# Reshaping a nanobody interface on a NIPSNAP domain

A protein surface that mixes hydrophobic side chains with charged groups and exposed backbone poses a chemical problem: a binder must cover the greasy parts without stranding polar atoms away from water. The target here, a bacterial NIPSNAP domain-containing protein, presented such a surface across its helices and strands, and the binder was a 126-residue nanobody. All structures, and the binding outcomes drawn from them, were computed rather than measured.

Target sequence: MILVRNIFQLEFGKAREAKELWKEGKMLIVSSNKQPYRVLFDLTGDSYTMVLEMTFDSLAHFETSAQENMASLEWKSWYQKFIPLCKSGRREIFTIQEESK

Starting nanobody: QVQLVESGGGLVQAGDSLRLSCAASGRISSKYVMAWFRQAPGKEREFVAAIPWSDDTTYYADSVRGRFTISKDNAKNTVNLRMNSLKSEDTAIYYCAAIRASGFFFFAGEGSADYWGQGTQVTVSS

Here is the predicted structure of the unmutated complex.
Amino acid sequence: MILVRNIFQLEFGKAREAKELWKEGKMLIVSSNKQPYRVLFDLTGDSYTMVLEMTFDSLAHFETSAQENMASLEWKSWYQKFIPLCKSGRREIFTIQEESK
Amino acid sequence: QVQLVESGGGLVQAGDSLRLSCAASGRISSKYVMAWFRQAPGKEREFVAAIPWSDDTTYYADSVRGRFTISKDNAKNTVNLRMNSLKSEDTAIYYCAAIRASGFFFFAGEGSADYWGQGTQVTVSS
Repeated sequence: MILVRNIFQLEFGKAREAKELWKEGKMLIVSSNKQPYRVLFDLTGDSYTMVLEMTFDSLAHFETSAQENMASLEWKSWYQKFIPLCKSGRREIFTIQEESK
Repeated sequence: QVQLVESGGGLVQAGDSLRLSCAASGRISSKYVMAWFRQAPGKEREFVAAIPWSDDTTYYADSVRGRFTISKDNAKNTVNLRMNSLKSEDTAIYYCAAIRASGFFFFAGEGSADYWGQGTQVTVSS
């Protein structure tokens, strides 16, 4: 099991627009892959930080899911709207050692 | 290893057009997104446009959409930026970059690129 964390630094003043656009994007990204996910915004630290966390069975599962998603016309149309809201971004990937449930 | 070399910068007047070219030495993997960034004096480097190496989908910053066109030639290992209706605000050093597109997102930030060119100056006078 791996956790994939995408960290977006949004352009100043773009948090509301990013939240609205994510409502559309989650239909494309999350529902097609059945992955547990979490969307976070900064409470402290750098303002205008949006975090998307997703869980995958393996790195191979993540890569296959990502390739299928990025090939879709619907995702491409959505990302053309999202990318101008972003100042920068990075990805962190962790092995999940333990989860409480 | 890939080296990127920009060309085509110069001094132009507001309203003019200019075409930038980026030549890559070495093979560009289909996993890369080719992009242009720019840096104006006293400002952070900002995203301008991107085109994945594997397809023809284009992405633009809001400030340039409708005026700039990114294109590529996979056979010639080149990426181009046609800049129309230039404004003084477009004055910057323009950088070609190769961004690894692994995962659900490629990132339009300075820290996302594996390779950078040295830049070409574009100056737009009023």

Numbering runs sequentially along each chain and follows no antibody scheme. At the start, the binder's CDR3 laid four phenylalanines, F104 to F107, against the target, while its CDR2 met the helix bearing target K76, Y79 and Q80. Each variant was compared with the parent, the best design up to that point.

## Y59E and F104Y

In short, Y59E with F104Y was predicted to bind worse. Binder Y59, in CDR2, had rested on target Y79, Q80 and I83, and binder F104 on a patch including target I29, M54 and F62. Both replacements brought polar groups to largely hydrophobic contacts, but no reliable pose emerged and their effects could not be separated.

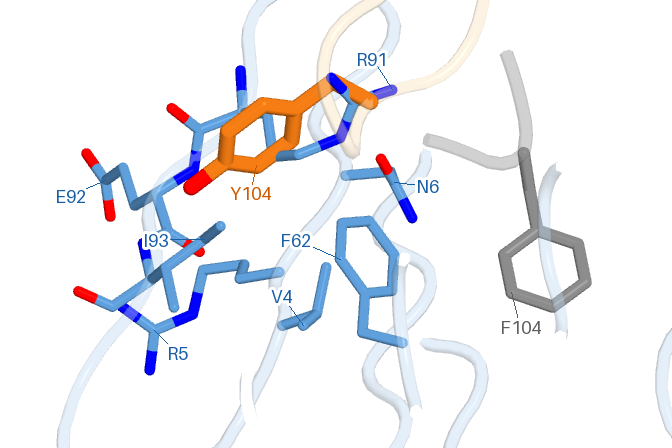
F104Y laid onto the parent's pose near target N6, F62 and R91, with the old side chain gray, the new one orange and target residues blue. Dashes in these pictures mark polar contacts in a single prediction; the text goes by what most predictions agree on, which may be fewer bonds.

## T58Y and S102Q

When T58Y and S102Q entered the binder, predicted affinity held about level. Position 58 kept its hydrogen bond to target Q80, and position 102 its bond to target R91. Both bonds used the binder's backbone, which may explain the tolerance for larger side chains. The parent was retained.

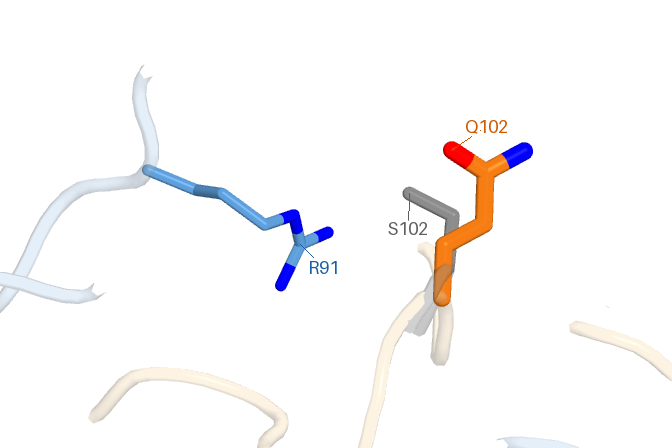
S102Q beside target R91.

## A101P

A101P, in CDR3, was a predicted improvement on the parent. The alanine had only grazed target M70, whereas proline settled against it. Binder S102 gained another hydrogen bond to target R91, and binder T57 and R65 reached target Q80 and P84, although binder E44 lost its salt bridge to target K87 and binder A108 left target I83. Proline adds nonpolar surface and restricts the backbone, and either could have helped. This variant became the parent.

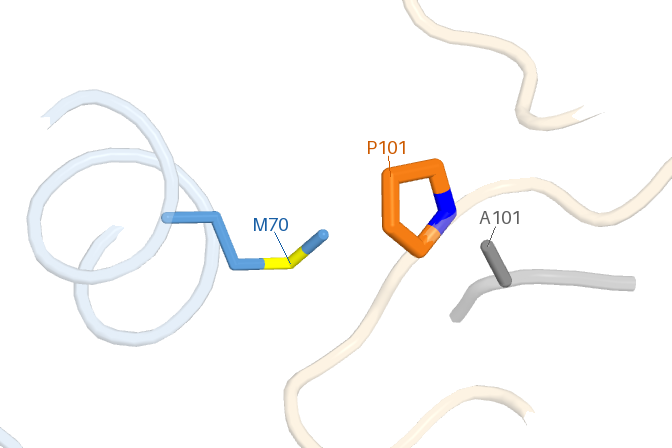
A101P beside target M70.

## T57S and F107N

With T57S and F107N, predicted affinity worsened greatly. Binder T57 had touched target Q80, and binder F107 had covered the strand residues N6, F8 and G89 to R91 of the target. Asparagine offers little of a ring's flat surface, but the pair gave no dependable pose and neither replacement could be blamed alone.

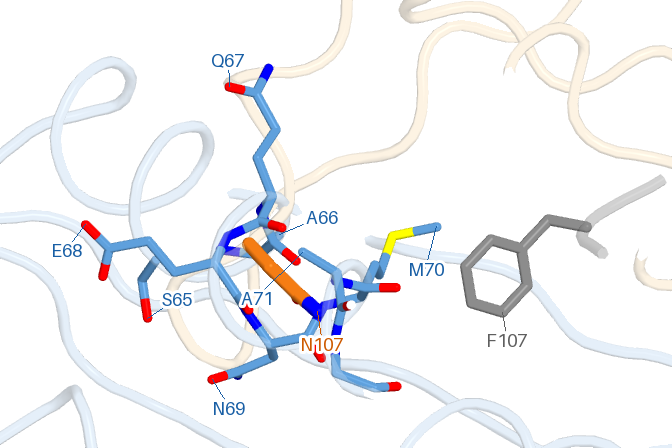
F107N laid onto the parent's pose near target A66, N69 and M70.

## F107E

In the F107E variant, predicted recognition of the target was far poorer than in the parent. The pose was uncertain, but this replacement stood alone. Target R90 and R91 might have seemed suitable partners for glutamate, yet the result suggested that ring packing on the strands mattered more than complementary charge.

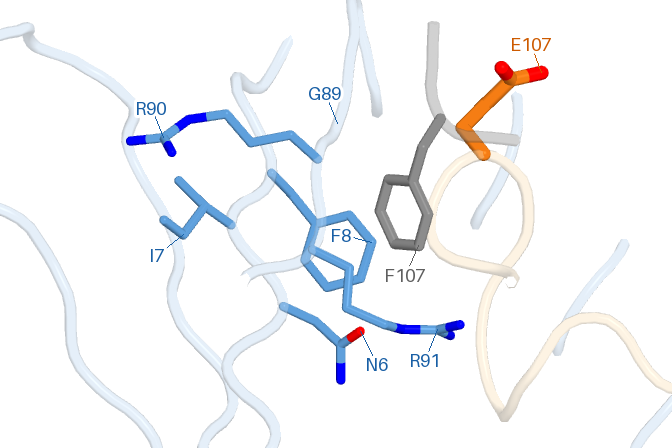
F107E near target N6, F8, R90 and R91.

## T57E and F106W

T57E and F106W together disfavored binding in the prediction. Binder T57 had lain against target Q80, and binder F106 against target Y79. Both side chains grew and one gained a charge, but without a trustworthy pose, crowding remained only a guess.

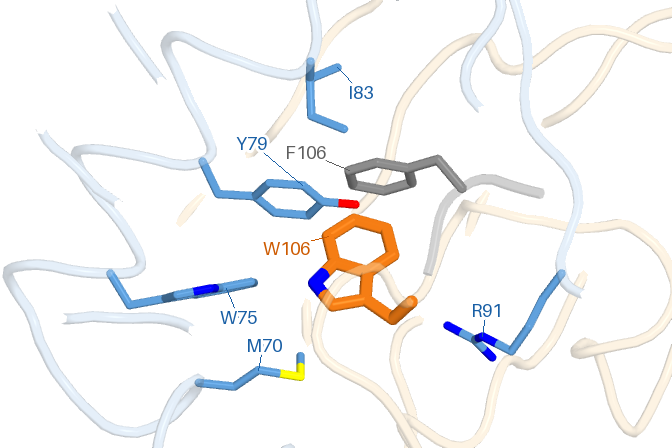
F106W laid onto the parent's pose near target M70, W75 and Y79.

## Y59T and F107G

Briefly, Y59T with F107G was predicted to bind far worse. The pair removed one binder ring from target Y79, Q80 and I83 and another from the target's strands. No pose could be assigned with confidence, and lost packing at either site was a plausible cause.

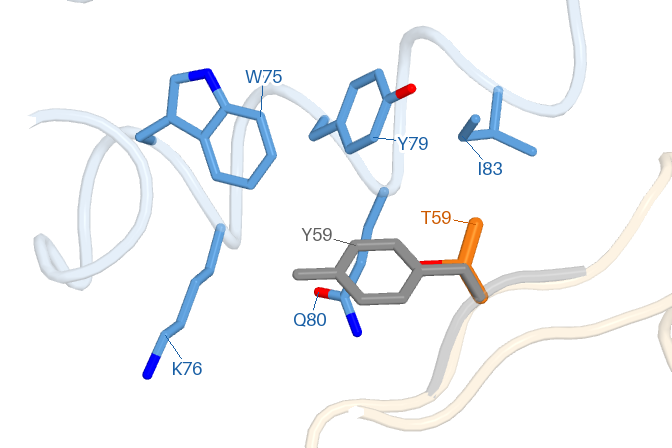
Y59T laid onto the parent's pose near target Y79, Q80 and I83.

## A108D

When A108D was placed in CDR3, predicted affinity fell sharply. Binder A108 had shared a main-chain hydrogen bond with target G89. Aspartate could in principle keep that bond, so the cost may have come from placing a charge close to the strand, though the model was too uncertain to show this.

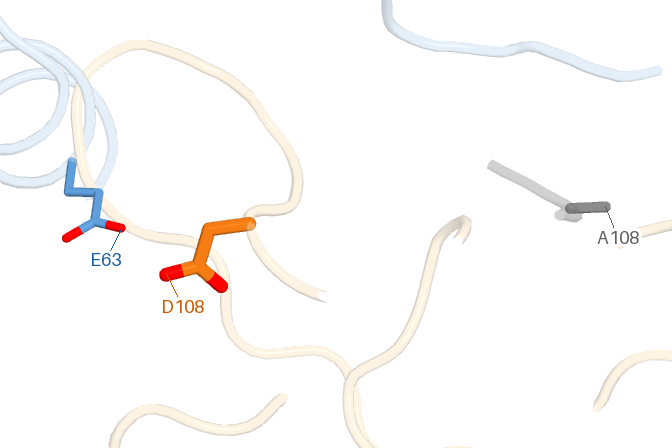
A108D laid onto the parent's pose, with target E63.

## Y59Q and S102R

Y59Q with S102R was a large predicted regression, with no reliable pose. Binder Y59 lost the ring that had covered the target helix. Binder S102 had touched target F62 and hydrogen-bonded to target R91, so arginine there risked repulsion as well as crowding. Either replacement could have been responsible.

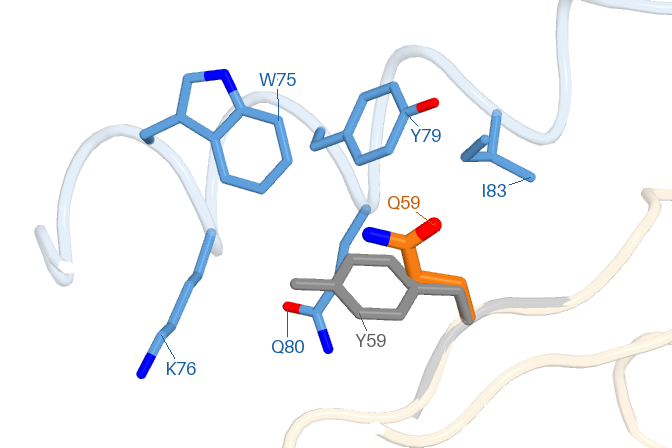
Y59Q laid onto the parent's pose near target Y79, Q80 and I83.

## T57S, S102G, G103L and G111N

For T57S, S102G, G103L and G111N together, predicted affinity worsened. The binder gave up the methyl of T57, near target Q80, and the hydroxyl of S102, near target R91. Binder G103 had only brushed target A66, M70, W75 and R91, and binder G111 had no lasting contact. The uncertain pose left the cause unresolved.

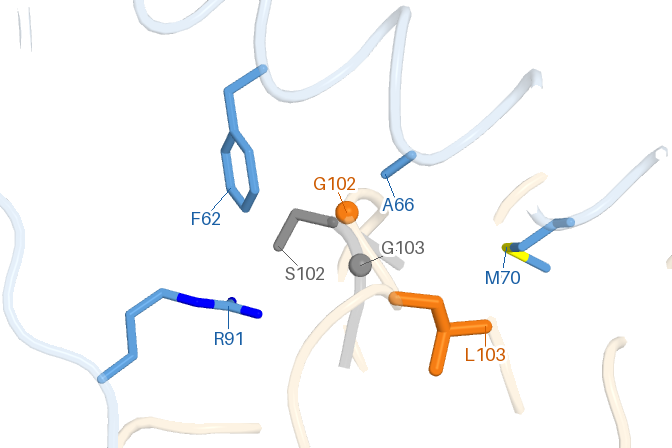
S102G and G103L near target F62, A66, M70 and R91.

## F106Y

In the F106Y variant, modelled recognition was poorer than in the parent. The tyrosine kept the contact with target Y79 and added target M70 and W75, so more contact did not mean a better design. Its hydroxyl may have been costly to bury among these hydrophobic side chains.

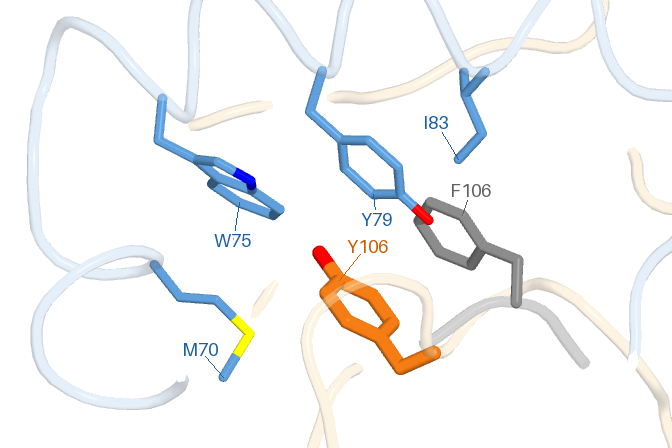
F106Y among target M70, W75, Y79 and I83.

## Y59E

Y59E, now alone in CDR2, strongly disfavored predicted binding and left no dependable pose. This isolated the replacement on the A101P parent. A flexible carboxylate was probably a poor substitute for a ring spread across target Y79, Q80 and I83.

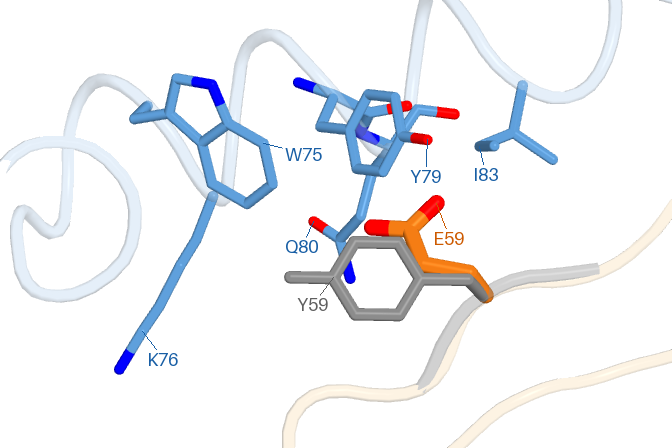
Y59E laid onto the parent's pose near target Y79, Q80 and I83.

## G103L and E110H

In short, G103L with E110H was predicted to bind far better. Binder L103 only grazed target R91, while binder H110 lay against target G89 and R90, where the glutamate had made no stable contact. The pose also shifted. Binder K31 and P101 reached target Q67, and the S102 side chain exchanged its hydrogen bond to target R91 for one to target E63. Binder F104 left target I29, and binder F107 left target F8.

Leucine may have acted through loop shape, since it lacks glycine's backbone freedom, but G103L had also appeared in an earlier, poorer variant, and neither replacement was tested alone. The pair was carried into the new parent.

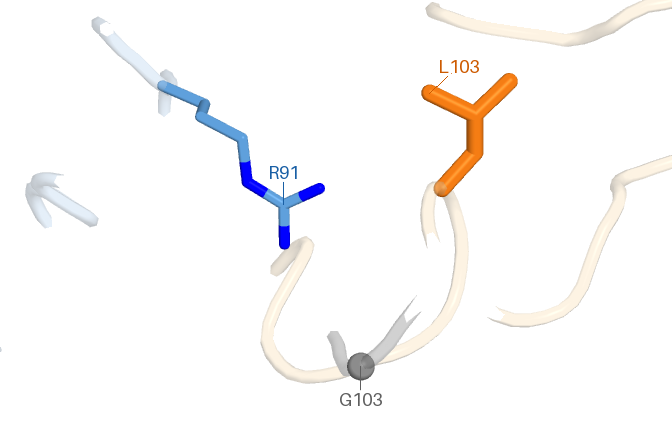
G103L near target R91, with the old binder laid onto the new pose.

## W53V, F105L, A108P and S112D

When W53V, F105L, A108P and S112D were introduced, predicted affinity rose. Binder positions 53 and 112 made no persistent contact before or after. Binder L105 kept target A66, N69 and W75 and the backbone bond to target R91, but released target M54, F62 and M70. Binder P108, which lacks an amide hydrogen, lost alanine's bond to target G89 and its packing on target F8 and C86, and only skimmed target Y79 and I83.

Meanwhile binder F106 moved from target W78 and F82 toward N6 and M54, and binder V33 met target M70. The smaller leucine may have made room for its neighbor, although no single replacement could be credited. All four passed into the new parent.

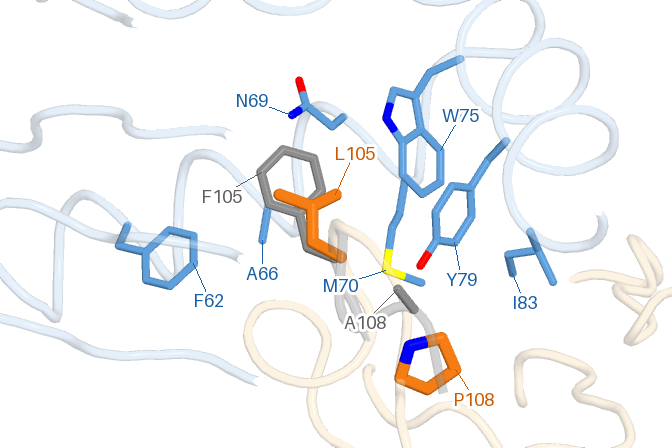
F105L and A108P near target A66, N69, W75, Y79 and I83.

## Y59L, P101Q, L103F and F104I

Y59L, P101Q, L103F and F104I amounted to a large predicted regression. In the parent, binder P101 sat on target A66, Q67 and M70, and binder F104 now lay on target M70, W75 and Y79. The set removed that proline and the rings at 59 and 104, and enlarged the lightly engaged L103. No reliable pose distinguished these effects.

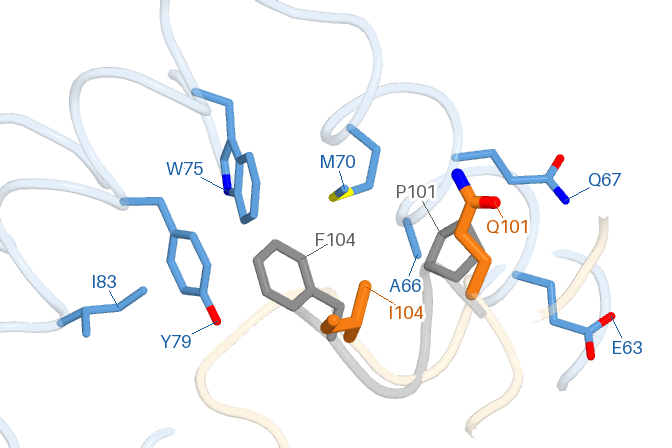
F104I and P101Q near target A66, Q67, M70, W75 and Y79.

## F106I

With F106I, predicted affinity worsened. Isoleucine touched the same target residues as phenylalanine, N6, F8, I29, L52 and M54, and kept the backbone bond to target Y79. However, binder L105 lost its backbone bond to target R91. The smaller, branched side chain may have filled the pocket less well and unsettled its neighbor.

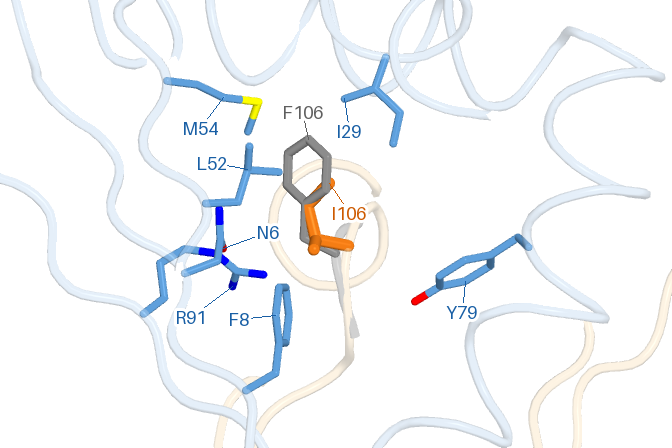
F106I among target N6, F8, I29, L52 and M54, with Y79 and R91.

## R100Y

In the R100Y variant, predicted recognition was far poorer, and the pose became uncertain. Binder R100, in CDR3, had lain against target E63. Although no salt bridge was modelled, its positive charge may have suited that acidic neighbor, or its side chain may have supported the loop.

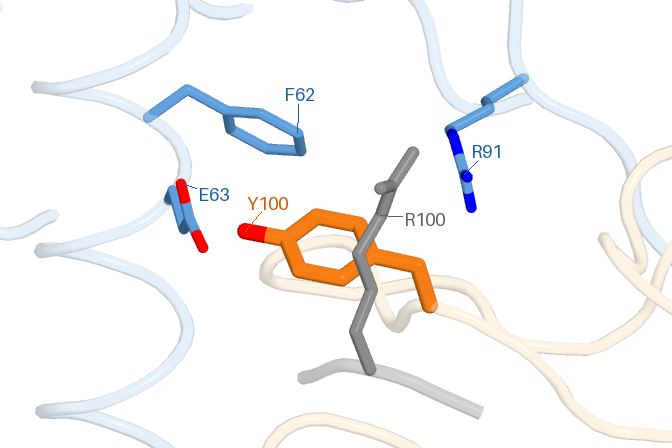
R100Y near target F62, E63 and R91.

## Y59P and F106M

Y59P and F106M strongly disfavored binding in the prediction. Proline removed the binder's ring from the target helix and could distort the CDR2 backbone, while methionine put a flexible chain in place of the ring near target F8 and L52. Without a credible pose, the loss could not be apportioned.

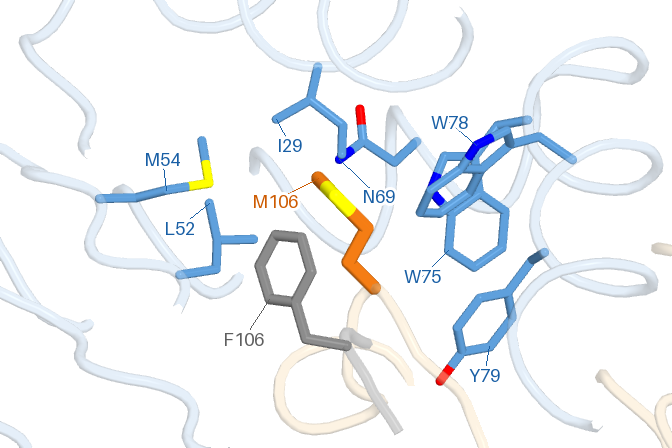
F106M laid onto the parent's pose near target I29, L52, M54 and Y79.

## D55Y, T58S, Y59I and P101S

Briefly, D55Y, T58S, Y59I and P101S were predicted to bind far worse. Binder D55 lost the charge needed for its salt bridge to target K76, and the tyrosine at 59 and proline at 101 were both removed from the target's helices. Serine at 58 could in principle have kept the backbone bond to target Q80, but the pose was unreliable and no cause was isolated.

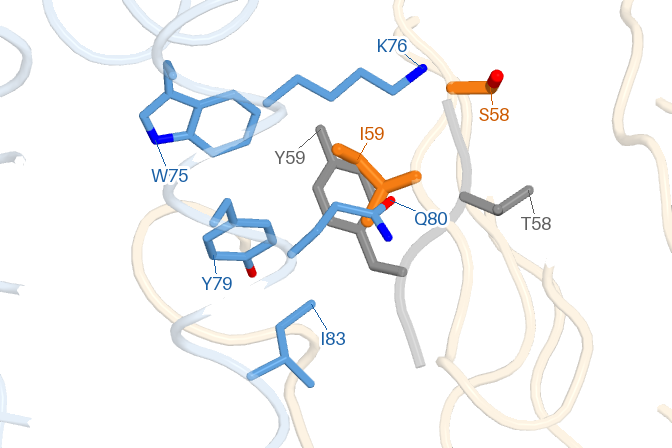
Y59I and T58S near target Y79, Q80 and I83.

## The resulting design

The best design carried W53V, A101P, G103L, F105L, A108P, E110H and S112D. It was predicted to bind far better than the start, with a confidently modelled interface.

Final nanobody: QVQLVESGGGLVQAGDSLRLSCAASGRISSKYVMAWFRQAPGKEREFVAAIPVSDDTTYYADSVRGRFTISKDNAKNTVNLRMNSLKSEDTAIYYCAAIRPSLFLFFPGHGDADYWGQGTQVTVSS

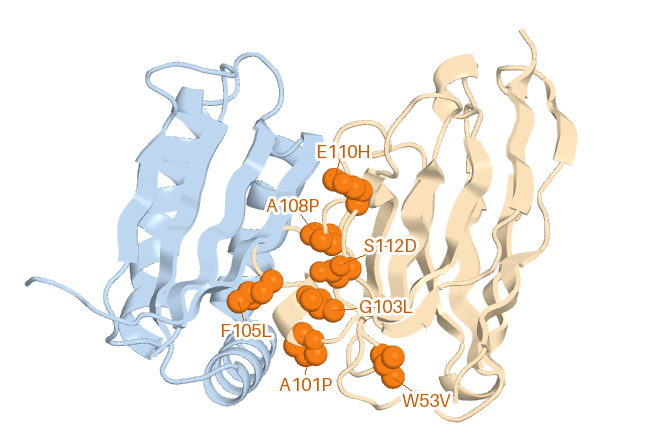
The final complex, with the target pale blue, the binder pale orange and side chains that differ from the start as orange spheres.

## What the target wants from a binder

The predictions favored a hydrophobic CDR3 spanning the target's helices and strands. Binder F106 occupied the pocket formed by target N6, F8, I29, L52 and M54, and binder F107 covered target F8, I83 and C86 to G89. Phenylalanine was preferred to every alternative tried at both positions, although 107 was probed only before the pose shifted. Binder F104 and L105 covered the helical surface around target W75, and proline was favored at 101, against target M70. Backbone hydrogen bonds to target Y79 and R91 accompanied this packing.

Around that core, the predictions favored tyrosine at binder 59, over target Y79, Q80 and I83, and arginine at 100, beside target E63. Binder D55 paired with target K76 and binder S102 with target E63, though neither was tested alone. The clearest things to avoid were acidic side chains at binder 59, 107 and 108, a hydroxyl or a smaller branched side chain at 106, and tyrosine at 100.